# Substitutions in a minibinder against a Marinifilum DUF2007 protein

The target is a DUF2007 domain-containing protein from Marinifilum.

Target sequence: MSNTENTMIEVYTGLSWEVEMLKTILDDHKINSFIKDGYTGTIAPHHSGGTAGAVKLCISSGDLENAKPIIEEFLENKTE

Starting minibinder sequence: SPALRRLLRLISKLMKATLKSLVEILRDAGKLSDKVSDSLIEELAGKTDEFIEEAKGMSEGEAERGAMEAFRRHVAIIRAAVAAQ

Predicted starting complex, target first:
């Protein structure tokens, strides 16, 4: 469809609830995404909330053009 | 606490905008009528306000976890409305 080589790119970094909201928007636009939060053996940061801002949302590079206006609108909502 | 108030303002604004956008996406895709969409946006804004009131008694961590859970419940309402169409 969009290109011959896809890589996974990080398009947003933020708090888990922010990333969940953005992911849900992308899902409804049929843009696949996944959360990369440094899942490893780290004790869940939700106990304090202090380190939750390291959650990353990733998409395929082939989806970037379709995702970009959606992500930009989301970012505008945060800054207003 | 001032930090909690700032967090709740951000949660309220972003949750309402996100839920409205999700409903509008579904309406534009033909999955929700205009009337149902308008009703959902109003209902979800009210439910978000209810969560914000409840969250004033929480810690910041509790409010963040609660926001994720409230958002999931609100999305489930949207999905149920789509299924009923």
């Amino acid at each position: 469809m969009s290109n011959t080589e896809n890589t996974m790119i990080e398009v947003y970094t933020g708090l888990s609830w922010e990333v969940e909201m953005l992911k849900t928007i992308l899902d409804d636009h049929k843009i696949n995404s996944f959360i990369k939060d440094g899942y490893t053996g780290t004790i869940a940061p939700h106990h304090s909330g202090g380190t939750a801002g390291a959650v990353k949302l990733c998409i395929s590079s082939g989806d970037l053009e379709n995702a970009k206006p959606i992500i930009e609108e989301f970012l505008e909502n945060k800054t207003e | 606490s001032p930090a909690l108030r700032r967090l709740l303002r951000l949660i309220s604004k972003l949750m309402k905008a996100t839920l409205k956008s999700l409903v509008e996406i579904l309406r534009d895709a033909g999955k929700l009528s205009d009337k149902v969409s308008d009703s959902l946006i109003e209902e979800l804004a009210g439910k978000t306000d209810e969560f914000i009131e409840e969250a004033k008694g929480m810690s910041e961590g509790e409010a963040e976890r609660g926001a994720m859970e409230a958002f999931r419940r609100h999305v489930a309402i949207i999905r149920a409305a789509v299924a009923a169409q």

Every structure and binding outcome here comes from computation rather than experiment.

## K13Y/I25T

In the binder's helix 1, K13 lies against target E80 and hydrogen-bonds to its backbone, while binder I25 touches target D28 and H29. What happens with tyrosine and threonine in their places?

The design is predicted to bind far worse than the parent, meaning the best design so far, and the starting sequence keeps that role. No reliable bound arrangement emerges, and the two effects cannot be separated.

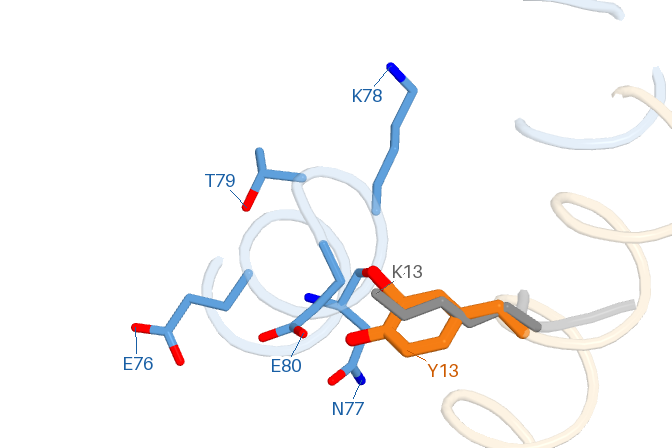
K13Y near target N77, K78 and E80, with the old side chain gray, the new one orange and target residues blue. Dashes in these pictures mark polar contacts in a single prediction; the description keeps to bonds found in a majority of the models.

## I25L/M68F

Binder I25 meets target D28 and H29, and M68, in binder helix 3, rests on target S16 and W17. How do leucine and phenylalanine compare?

Predicted binding is weaker, so neither is kept. The binder's placement is uncertain. Both positions stay hydrophobic, which suggests that shape matters at one or both.

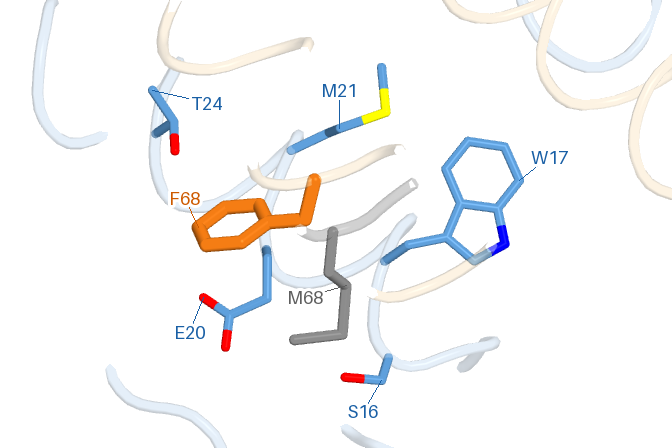
M68F beside target S16, W17 and E20.

## L14N

Binder L14 sits among target W17, M21, F74, N77 and K78. What does asparagine, similar in size but polar, do here?

The substitution is predicted to be damaging and is dropped. Its contacts are unresolved, but an amide would probably give up water here without finding enough hydrogen bonds in return.

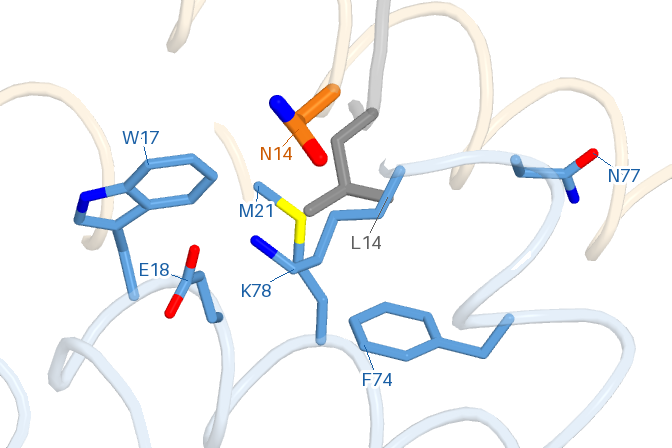
L14N among target W17, M21, F74, N77 and K78.

## F71S

From helix 3, binder F71 lies across target E20, M21 and T24. What follows when serine replaces it?

This design is expected to be a much weaker binder, and the parent stands. No dependable complex is modelled; serine is probably too small and polar to cover that stretch of target helix.

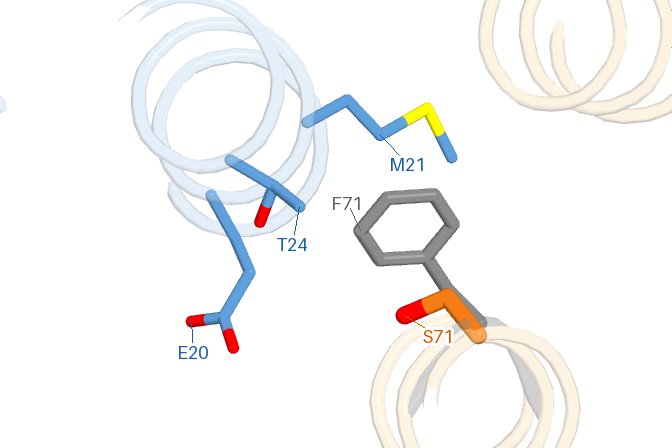
F71S, laid onto the parent's pose, with target E20, M21 and T24.

## M15F

Binder M15, in helix 1, touches target M21. How does an aromatic ring fare against that methionine?

The design is predicted to bind worse, so M15 stays. The ring cannot be placed with confidence, though a rigid group may adapt less readily than a flexible methionine.

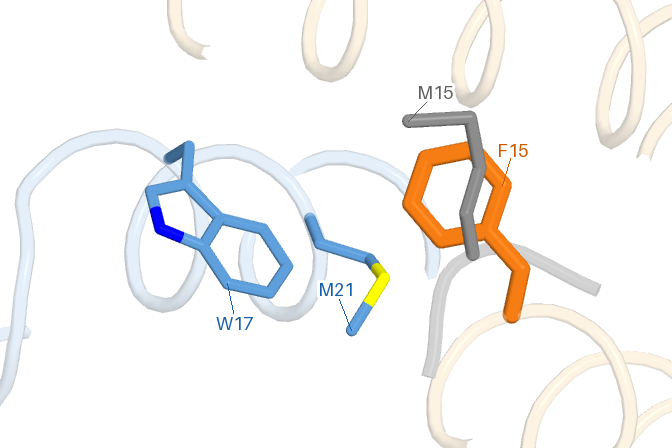
M15F near target W17 and M21.

## L22I/E64W

Binder L22, in helix 1, contacts target T24, I25 and D28, while binder E64, in helix 3, leans on target W17. What do isoleucine and tryptophan bring?

Predicted binding is far weaker, and the pair is set aside. Without a trustworthy structure, altered branching at 22 and added bulk at 64 both remain possible causes.

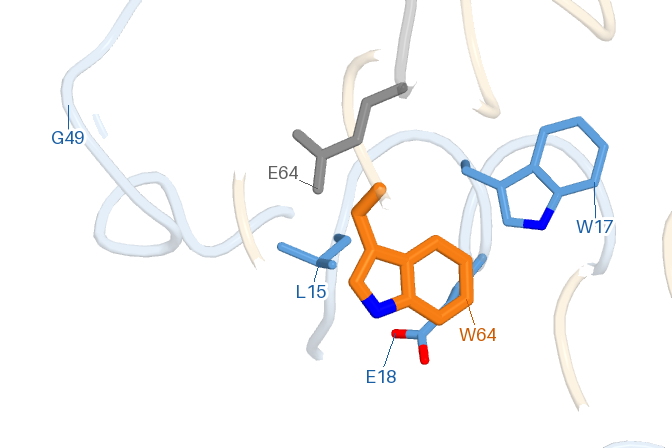
E64W near target L15, W17 and E18.

## F71Q

Glutamine reaches farther than serine. How does it do in place of binder F71, against target E20, M21 and T24?

It too is predicted to be severely damaging, and phenylalanine remains. The binding geometry is unsettled, but length alone apparently cannot replace a broad nonpolar face.

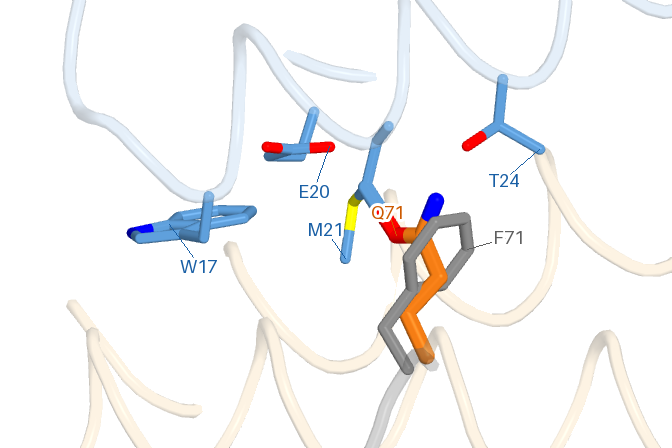
F71Q with target W17, E20, M21 and T24.

## T18F

Binder T18, in helix 1, nestles against target M21 and I25. What if these hydrophobic neighbours meet phenylalanine instead?

The design is expected to be a weaker binder and is not retained. No clear bound model results; the ring may need more room than this site offers.

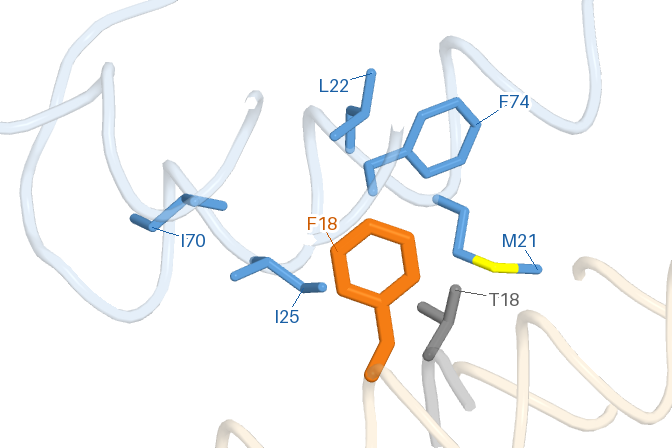
T18F near target M21, I25 and F74.

## K13R

Binder K13 touches target E80 and hydrogen-bonds to its backbone. Does it matter whether lysine or arginine carries the positive charge?

The design is predicted to bind better and becomes the parent. R13 still touches target E80, but its hydrogen bond goes to the backbone of target K78. Arginine's longer reach and broad donor group plausibly suit the exposed carbonyls where the target helix ends.

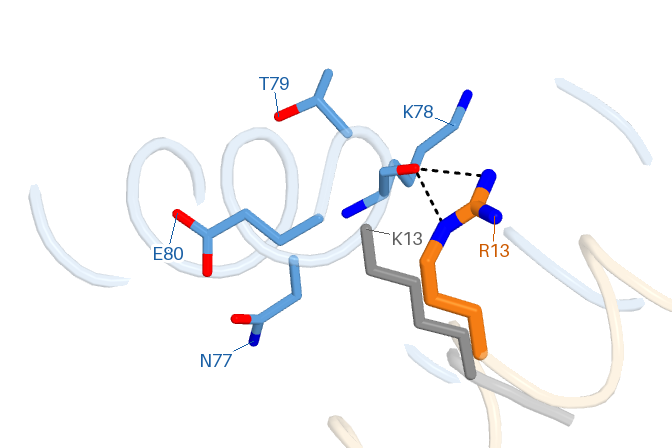
K13R beside target N77, K78, T79 and E80.

## L22M

Binder L22 fits against target T24, I25 and D28. What changes with an unbranched methionine?

Predicted binding is weaker, so leucine stays. M22 keeps the contact with target T24 but loses target I25 and D28, suggesting that leucine's forked tip covers this patch more fully.

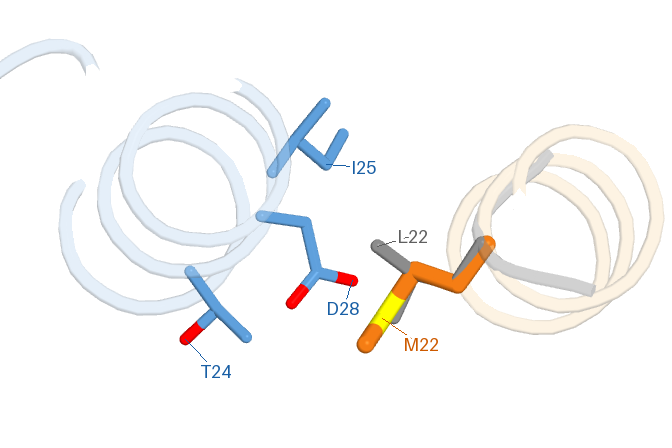
L22M against target T24, I25 and D28.

## F71A

Alanine is small, nonpolar and comfortable in helices. What is its effect at binder F71, which covers target E20, M21 and T24?

The design is predicted to bind much worse and is discarded. Its position on the target is uncertain, but since alanine adds no polar group, lost packing is the likely cause.

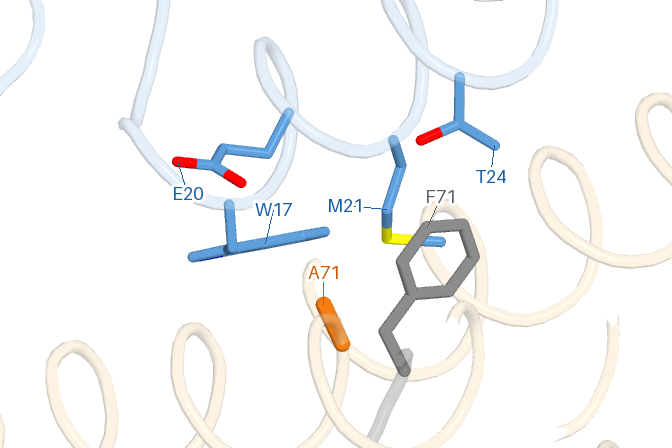
F71A near target W17, E20, M21 and T24.

## L10F/F71L

Binder L10, in helix 1, touches target W17, and binder F71 spans target E20, M21 and T24. What if the two trade side chains?

The exchange is predicted to be highly damaging, leaving the parent unchanged. No convincing complex emerges. Leucine may be an inadequate stand-in at 71, although L10F could also contribute.

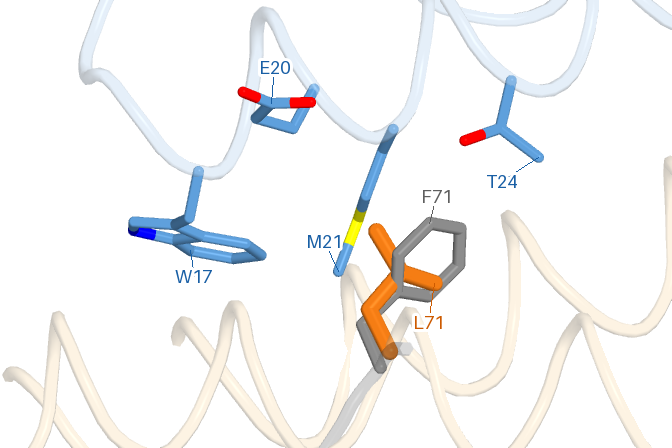
F71L facing target W17, E20, M21 and T24.

## M15K/R72Y

Binder M15 contacts target M21, while R72, in binder helix 3, lies against target E20 and forms a salt bridge with it. What comes of adding a positive charge at 15 and removing one at 72?

Predicted binding is much weaker, and neither substitution is kept. The new contacts are unknown. Tyrosine cannot make the salt bridge, and lysine would put charge beside a methionine, so either could be responsible.

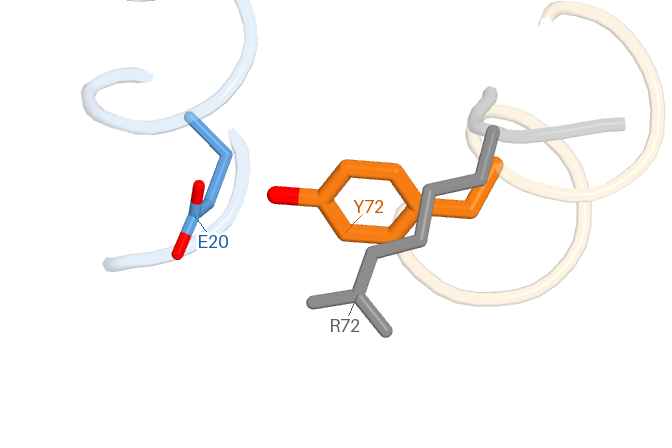
R72Y beside target E20.

## T18I/S21N

Binder T18 touches target M21 and I25, whereas binder S21, a turn along the helix, has no consistent partner. How do isoleucine and asparagine perform?

The design is expected to be a far weaker binder, so the parent stands. I18 keeps the old contacts and adds target F74, and N21 hydrogen-bonds to target E73. Elsewhere, binder F71 loses contact with target E20. That may signal a shifted fit, but the contacts do not readily explain so large a loss.

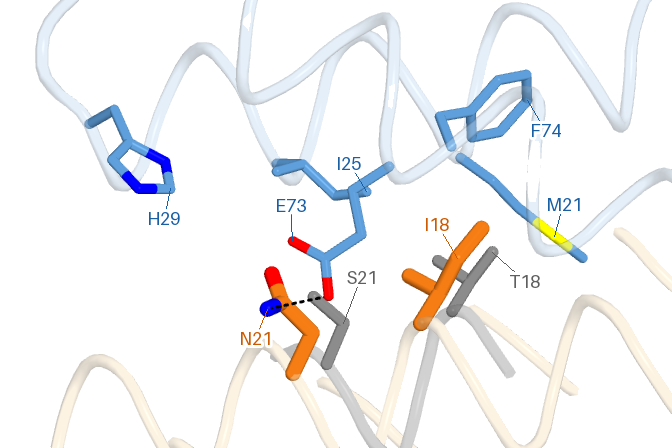
T18I/S21N with target M21, I25, E73 and F74.

## L7V/F71N

Binder L7, in helix 1, only grazes target W17, while binder F71 rests on target E20, M21 and T24. Where do valine and asparagine lead?

The design is predicted to bind far worse and is dropped. It has no reliable bound model. Earlier results make F71N the likelier cause, though this pair does not isolate it.

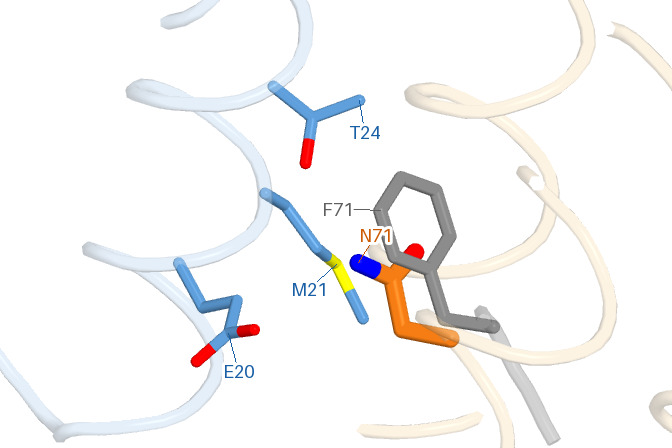
F71N near target E20, M21 and T24.

## L14K/I25L

Binder L14 is surrounded by target W17, M21, F74, N77 and K78, and in this parent binder I25 touches target H29. What happens with lysine at 14 and leucine at 25?

Together they are predicted to be very damaging, and both are left behind. The geometry is unresolved. Burying a charge at 14 is probably costly, in line with L14N, but I25L may share the blame.

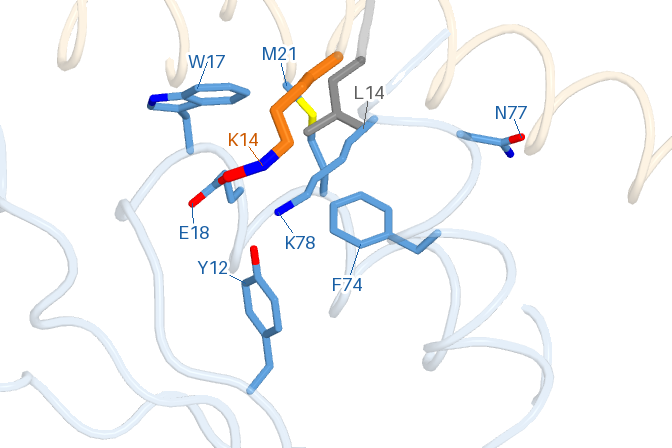
L14K among target W17, M21, F74, N77 and K78.

## R13I/F71V

Binder R13 hydrogen-bonds to the backbone of target K78 and touches target E80; binder F71 meets target E20, M21 and T24. How do two branched hydrophobic residues compare?

Predicted binding is far weaker, so the parent is retained. The binder cannot be placed reliably. Losing arginine's hydrogen bond, losing the ring, or adding residues less suited to helices could each matter.

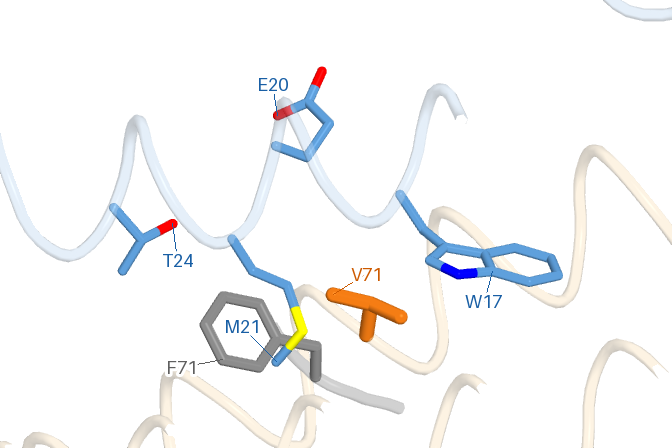
F71V with target W17, E20, M21 and T24.

## M68G

Binder M68 lies on target S16 and W17. What happens when glycine removes its side chain altogether?

The design is predicted to bind much better and becomes the parent. G68 only brushes target W17 and E20, so its own contacts do not explain the gain. Methionine may have crowded the target and kept helix 3 from settling, which would also fit the weaker prediction for the design containing M68F.

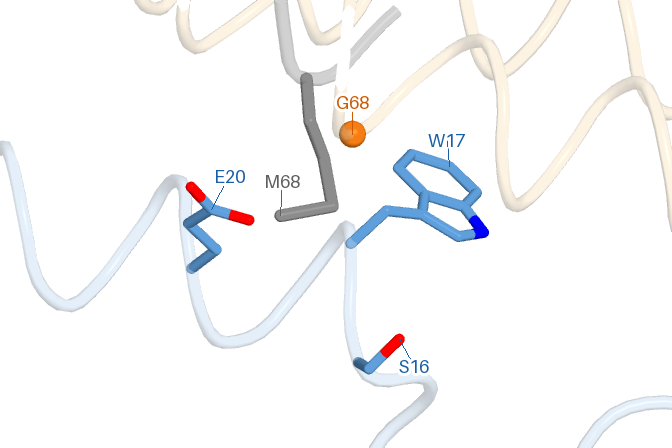
M68G beside target S16, W17 and E20.

## L26Q/E64Q

Binder L26, in helix 1, scarcely reaches target D28, and binder E64 rests against target W17. What does glutamine do at both positions?

The pair is predicted to be advantageous and is carried forward. Q26 hydrogen-bonds to target D28, while Q64 keeps its packing against target W17 and adds a hydrogen bond to it. An amide can both donate and accept, which plausibly suits these partners, but neither substitution can be credited alone.

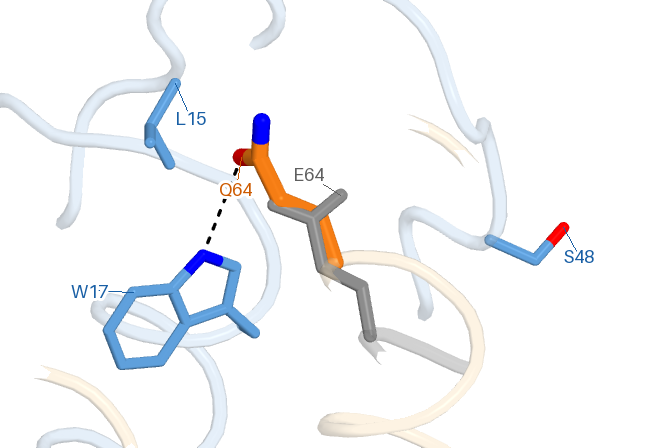
E64Q near target L15, W17 and S48.

## K13R/L26Q/E64Q/M68G

The best design overall combines these substitutions and is expected to be a much stronger binder than the starting sequence.

Final sequence: SPALRRLLRLISRLMKATLKSLVEIQRDAGKLSDKVSDSLIEELAGKTDEFIEEAKGMSEGEAQRGAGEAFRRHVAIIRAAVAAQ

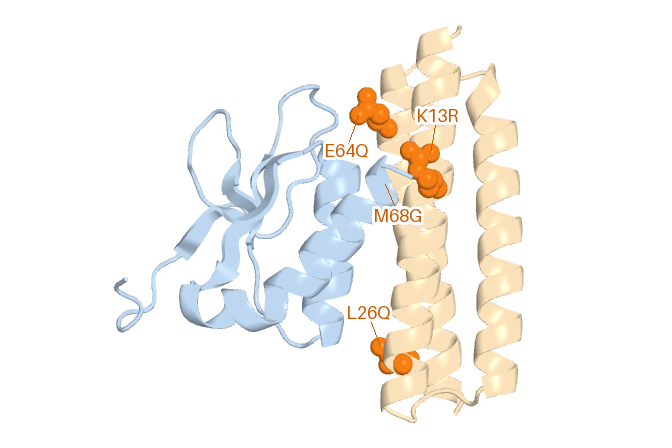
The whole final complex, with the target pale blue, the binder pale orange and side chains that differ from the start as orange spheres.

What, then, does this target want from a binder? The predictions favor a hydrophobic core laid by helices 1 and 3 over target W17, M21, T24, I25 and F74. Binder F71 has the clearest support: every design replacing its ring is predicted to bind far worse. Single substitutions also favor nonpolar leucine at binder position 14, flexible methionine at 15, compact threonine at 18 and branched leucine at 22.

Around that core, the predictions favor polar partners. In the final model, binder R13 hydrogen-bonds to the backbone of target N77 and K78, and binder R72 and R79 form salt bridges with target E20 and D28, respectively, though neither bridge is tested alone. Binder Q26 and Q64, favored as a pair, supply hydrogen bonds to target D28 and W17.

The predictions argue against polar or charged residues at binder position 14, smaller or polar ones at 71, and phenylalanine at 15 or 18. At 68 they strongly favor glycine over methionine, suggesting that a binder should leave room beside target S16 and W17.